The target is small ribosomal subunit protein bS6 from Lactobacillus.

Target sequence: MTTKYEITYIIKPDVDDEAKKAIIDKYTKVIADNGGEMVEAKDWGKRRFAYEIEKYREGSYYIMTFTAEDAAAVNEFARLSKIDDSVLRSMTVKLDK

Starting minibinder sequence: SEEAENERVAGDIVNFLKPYFPKFSPKTLFNIALAHARKYRKKGLSEQEIGQLAIDYLRELAQ

Predicted complex (target, then binder):
């Protein structure tokens, strides 16, 4: 059964454009390498938080929407992003509607 | 404290909800997220699981 997922992740605001592109390319590849098929990706850019995360008041939002047959891509993203110092937070949502 | 952690979790969730639900005020989103954090952290759910429940609730509410 194919599930549609949306991963939103927030990159620290002090990461420069070159490093940001490398991070985006990294996680795009992680999804593809783990059975995800990208449907849509959006760079929402730097946005102010409604609520401070650690000491940061803003961050760069990137959204990946993809389909997959299991949770492998989601799980690998979660594993890698948690040890990535440049990623402040992430949220994964199932879009099965 | 438990309430301080509920509030921290709610704040994290609001930062993800805000772009999807621009018609709701940040205060309204926070109150919804806080209610979810209070309820579901007691049941052992993770921040990710609580975020999923909050966004599902808001999608139903916003139609």
């Amino acid at each position: 059964m194919t599930t549609k997922y949306e991963i939103t992740y927030i990159i620290k605001p002090d990461v420069d454009d070159e490093a940001k592109k490398a991070i985006i390319d990294k996680y795009t590849k992680v999804i593809a390498d783990n059975g995800g098929e990208m449907v849509e990706a959006k760079d929402w850019g730097k946005r102010r938080f409604a609520y401070e995360i650690e000491k940061y008041r803003e961050g760069s939002y990137y959204i990946m929407t993809f389909t997959a047959e299991d949770a492998a891509a989601v799980n690998e993203f979660a594993r890698l992003s948690k040890i990535d110092d440049s990623v402040l937070r992430s949220m994964t949502v199932k879009l099965d509607k | 404290s438990e309430e301080a952690e509920n509030e921290r979790v709610a704040g994290d969730i609001v930062n993800f909800l805000k772009p999807y639900f621009p018609k709701f005020s940040p205060k309204t989103l926070f109150n919804i997220a806080l209610a979810h954090a209070r309820k579901y952290r007691k049941k052992g759910l993770s921040e990710q699981e609580i975020g999923q429940l909050a966004i599902d609730y808001l999608r139903e509410l916003a139609q």

All structures and outcomes described here were predicted rather than measured, and real binding may differ.

## Round 1: R59V

R59V, in binder helix 3, scored about level with the starting sequence, which remained the working design. The arginine had only grazed target V93 and L95, and valine made no stable contact, suggesting little was at stake. Binder Y20 also lost its packing on target E6 and hydrogen bond to T8, without evident cost.

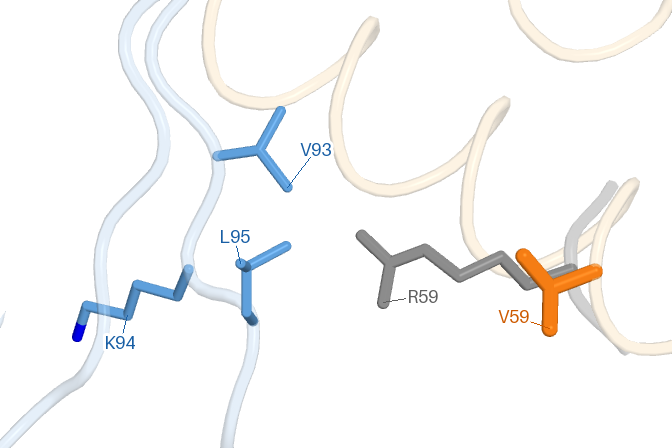
R59V near target V93, K94 and L95, with the old side chain gray, the new one orange and target residues blue. Only one of the repeated predictions is pictured each time, with dashes for its possible hydrogen bonds; the discussion ignores those that don't recur across predictions.

## Round 2: P26Y

P26Y, in helix 2, ranked lower than the working design. Proline had lightly touched target loop residues A50 and Y51, whereas tyrosine packed against A50. These contacts did not explain the decline.

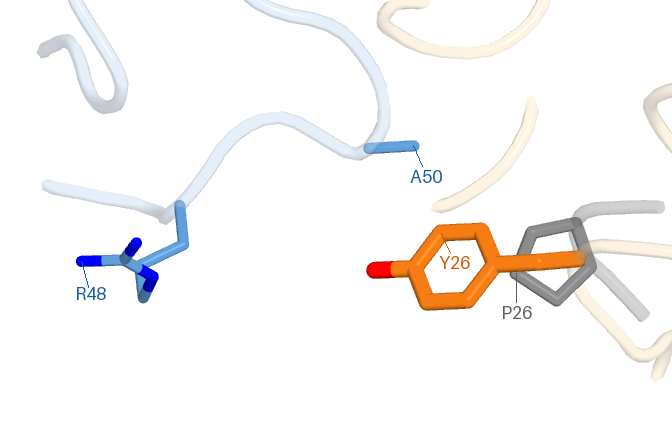
P26Y beside target R48 and A50.

## Round 3: F16L

The helix 1 substitution F16L was computed to be unfavorable. Phenylalanine had covered target strand residues T8, I10, R89, S90 and M91. Leucine no longer packed on T8 or R89, probably being too small to span the patch.

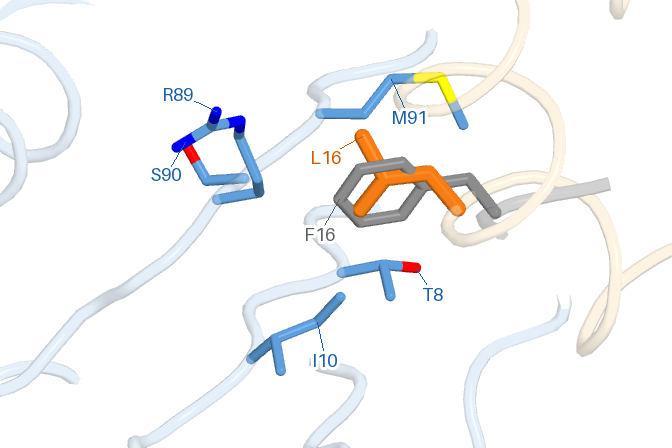
F16L with target T8, I10, R89, S90 and M91.

## Round 4: R59F

R59F scored below the working design. The arginine's marginal contact with target V93 and L95 disappeared, but valine had lost it without penalty, so the contacts left this result unexplained.

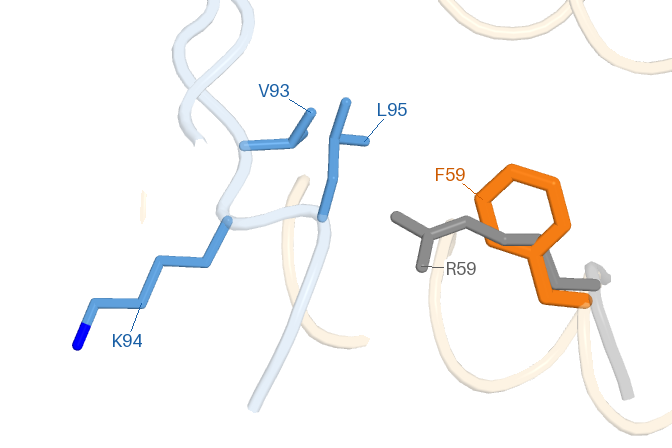
R59F near target V93, K94 and L95.

## Round 5: Q52I

Q52I, in helix 3, was predicted to weaken binding greatly. Glutamine had packed on target V93 and hydrogen-bonded to the K94 backbone. Isoleucine's side chain cannot form that bond, a plausible cause, although the variant could not be placed reliably on the target.

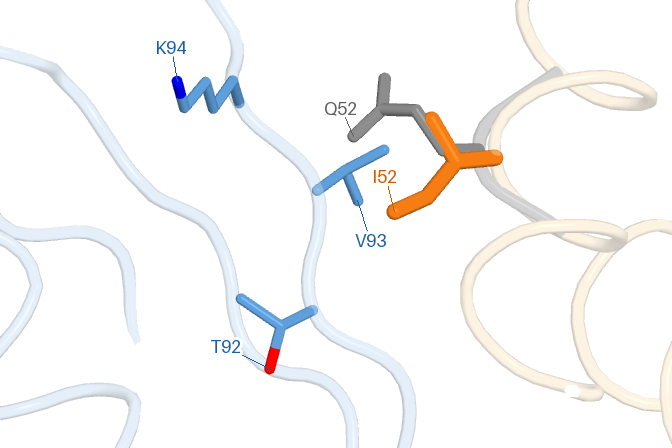
Q52I beside target T92, V93 and K94.

## Round 6: N15W

N15W, in helix 1, ranked far lower than the working design. Asparagine had rested against target F49 and Y51 while hydrogen-bonding to the loop backbone at A50 and Y51. Tryptophan packed on target I10, F49, I53 and L88 but lost the A50 bond, and binder I55 came off target V93. Added hydrophobic surface apparently could not replace the small amide's polar fit.

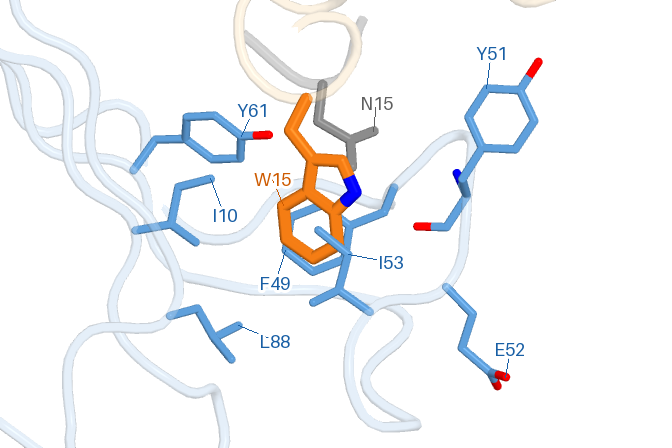
N15W among target I10, F49, Y51, I53 and L88.

## Round 7: N15Y

N15Y scored far below the working design. Tyrosine kept the packing on target F49 and Y51 and reached I53 and R89, but hydrogen-bonded to the backbone of E52 instead of A50 and Y51. Binder D12 also stopped packing on target R89. The original loop bonds again seemed more valuable than bulk.

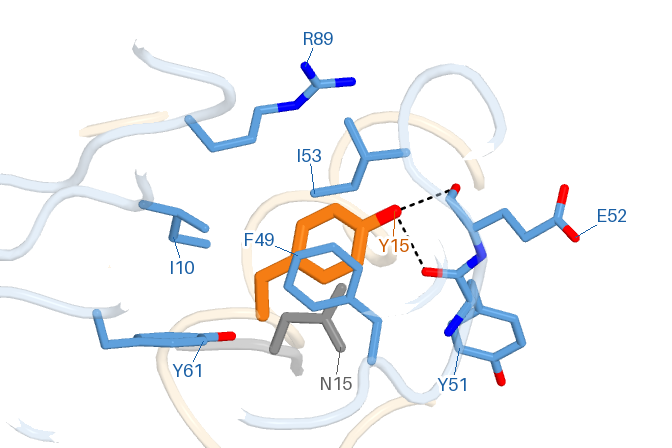
N15Y among target F49, Y51, E52, I53 and R89.

## Round 8: F16K

F16K was computed to be strongly unfavorable. No reliable bound arrangement emerged, so the lysine's contacts were unknown. Placing a charge where the ring had covered target I10 and M91 was probably costly, since buried charges must shed their water.

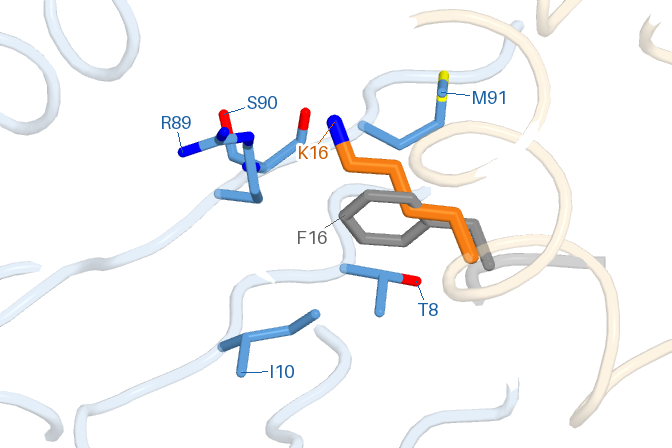
F16K laid onto the working design's pose, with target T8, I10, R89, S90 and M91.

## Round 9: Q52D

With Q52D, the binder ranked far lower. Aspartate still packed on target V93 and gained a salt bridge to K97, but lost the hydrogen bond to the K94 backbone. Together with Q52I, this suggested that the strand called for glutamine's reach and amide group.

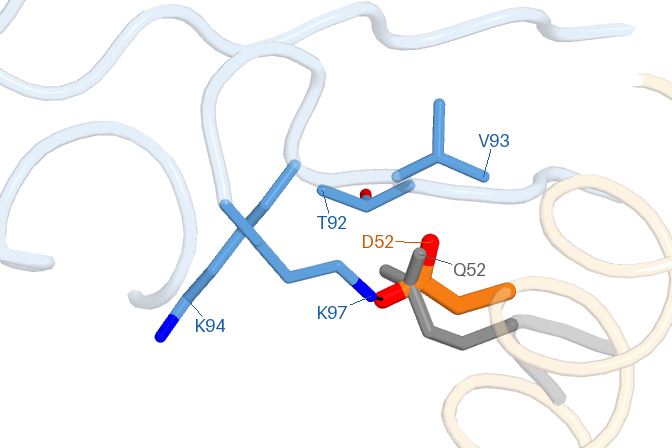
Q52D with target V93, K94 and K97.

## Round 10: I55F

I55F, in helix 3, was predicted to strengthen binding greatly and entered the working design. Isoleucine had packed only on target V93; phenylalanine also reached L95, likely covering this hydrophobic stretch more fully. Binder L17 gained packing on target M91, and binder R59 a hydrogen bond to the L95 backbone, while binder Y20 stopped packing on target W44.

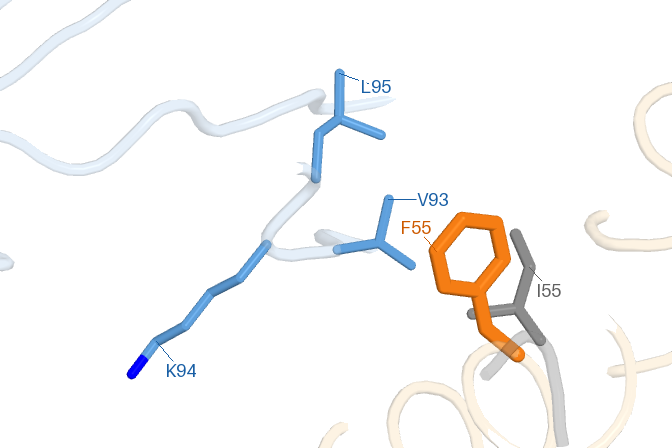
I55F beside target V93, K94 and L95.

## Round 11: K18H

K18H, in helix 1, scored above the I55F working design and was carried forward. Lysine had only brushed target A50, and histidine made no persistent target contact. Binder P26 now packed on A50, so the benefit may have been indirect.

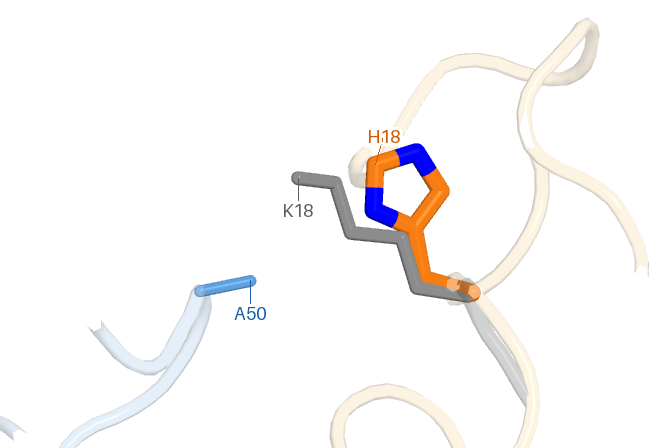
K18H near target A50.

## Round 12: Y20N

The helix 1 substitution Y20N ranked far lower than the I55F/K18H working design. Tyrosine had packed against and hydrogen-bonded to target E6, whereas asparagine scarcely reached E6 or W44. It was probably too short to bridge to the strand. Binder L17 also lost contact with target M91.

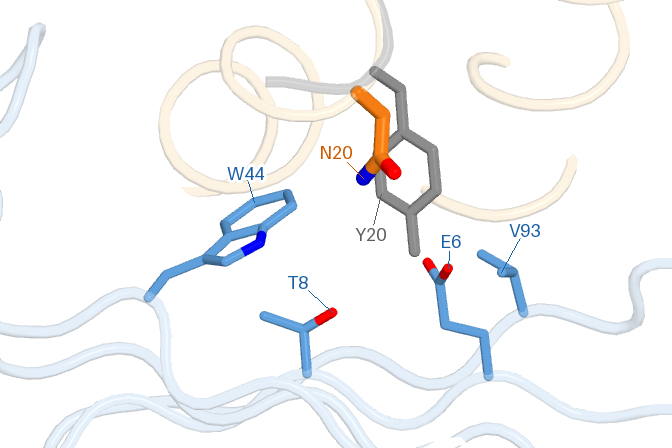
Y20N with target E6, T8 and W44.

## Round 13: N15S

N15S was predicted to weaken binding sharply. Serine lost the packing on target F49 and Y51 and the bonds to the A50 and Y51 backbone, while binder L17 left target M91. Position 15 kept only its main-chain hydrogen bond to target Y61. A smaller side chain thus appeared to suit this loop poorly, as the larger ones had.

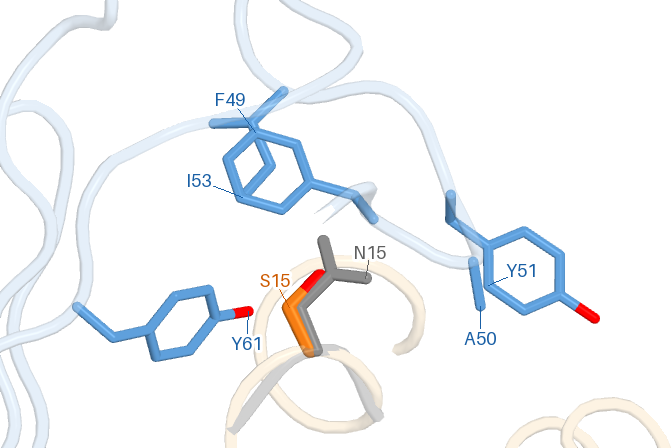
N15S among target F49, A50, Y51 and Y61.

## Round 14: Q48Y

Q48Y, in helix 3, scored far below the working design. Glutamine had packed on target M91 and T92 and hydrogen-bonded to the T92 backbone. Tyrosine retained only the T92 packing, suggesting that its rigid ring could not engage the strand as the flexible amide had.

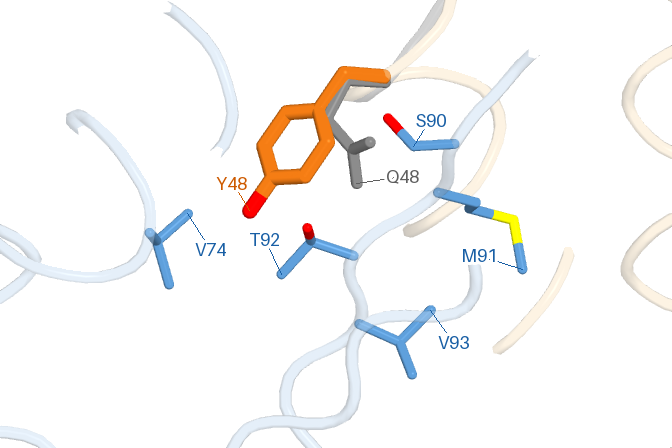
Q48Y beside target S90, M91 and T92.

## Round 15: F16Y

F16Y was computed to be highly unfavorable. The ring kept target T8 and M91 and gained V93, but left I10, R89 and S90; other binder residues showed mixed gains and losses. The added hydroxyl probably displaced the ring from a snug, largely nonpolar site.

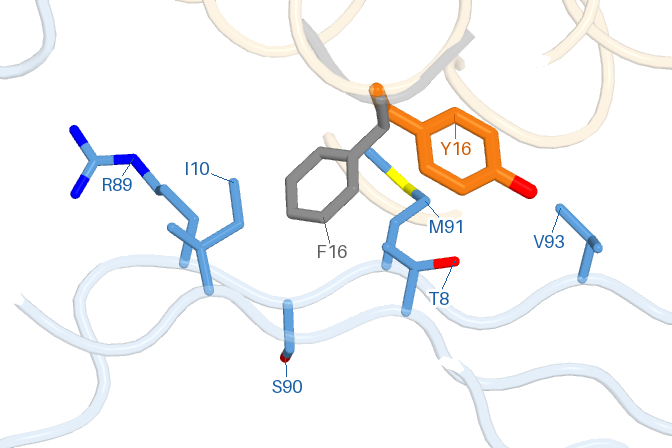
F16Y with target T8, I10, R89, S90, M91 and V93.

## Round 16: I13L

I13L, in helix 1, ranked higher and joined the working design. Isoleucine had made no stable target contact, and leucine only skimmed target M91. Binder Q48 gained a hydrogen bond to the target S90 backbone while losing its packing on M91 and T92. Subtle repacking or leucine's greater helix propensity may have helped, but the contacts gave no clear explanation.

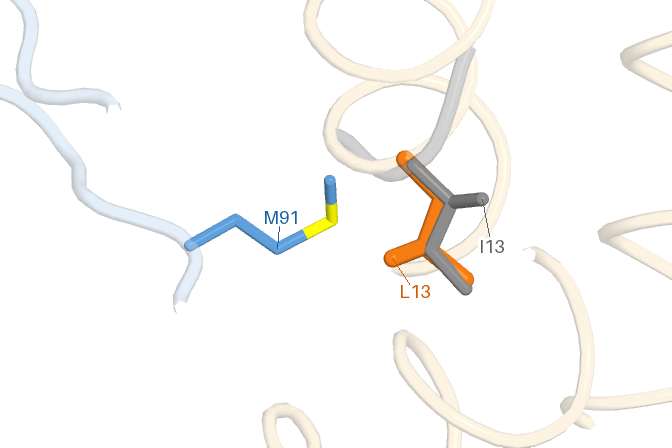
I13L near target M91.

## Round 17: D12H

D12H, in helix 1, scored far below the working design. Aspartate had formed a salt bridge with target R89; histidine kept the packing there but offered a hydrogen bond instead. Losing the negative charge was the likely cause, and a new salt bridge from binder E47 to R89 evidently did not compensate. Binder L17 also lost its hold on target M91.

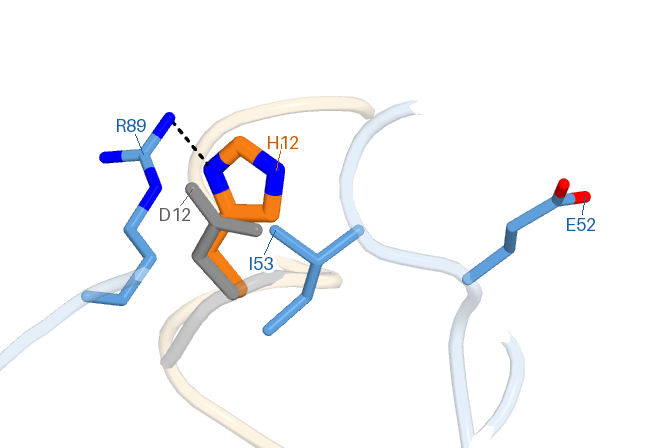
D12H with target E52, I53 and R89.

## Final design and target preferences

The best design carried I13L/K18H/I55F. It ranked far higher than the start, and its interface was predicted with confidence.

Final sequence: SEEAENERVAGDLVNFLHPYFPKFSPKTLFNIALAHARKYRKKGLSEQEIGQLAFDYLRELAQ

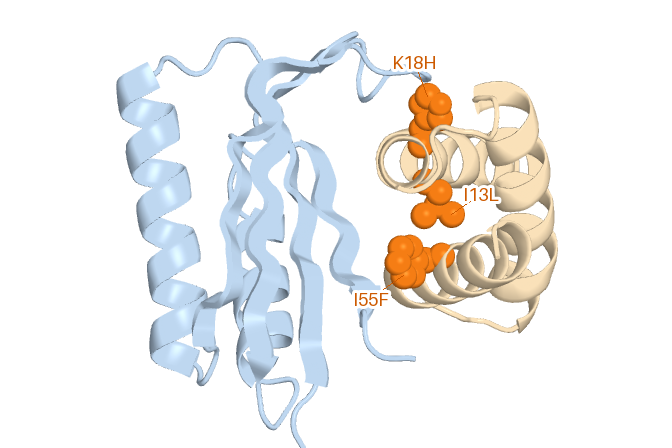
The final complex, with the target pale blue, the binder pale orange and side chains that differ from the start as orange spheres.

The predictions favored a binder that covered the hydrophobic parts of the target's strands with nonpolar aromatic rings. Binder F16 spanned the patch around target I10 and M91, while binder F55, the largest improvement, lay across target V93 and L95. Binder V14 and F30 added packing on target Y51, though neither was varied.

Around this core, the predictions favored amides that could reach exposed target backbone: binder N15 for the loop at A50 and Y51, binder Q48 for S90 and T92, and binder Q52 for K94. They also preferred an acidic side chain at binder position 12, opposite target R89, and tyrosine at position 20 to reach target E6. Binder L13 and H18 were favorable despite little or no direct contact.

The substitutions to avoid, by these predictions, were those that shrank the side chain at binder position 16 or made it polar, replaced the backbone-binding amides, shortened Y20 or removed the charge of D12. Aromatic rings were also unfavorable at peripheral binder positions 26 and 59. Extra contacts alone did not secure a higher rank: added bulk appeared to pay off where it extended hydrophobic packing without sacrificing a hydrogen bond.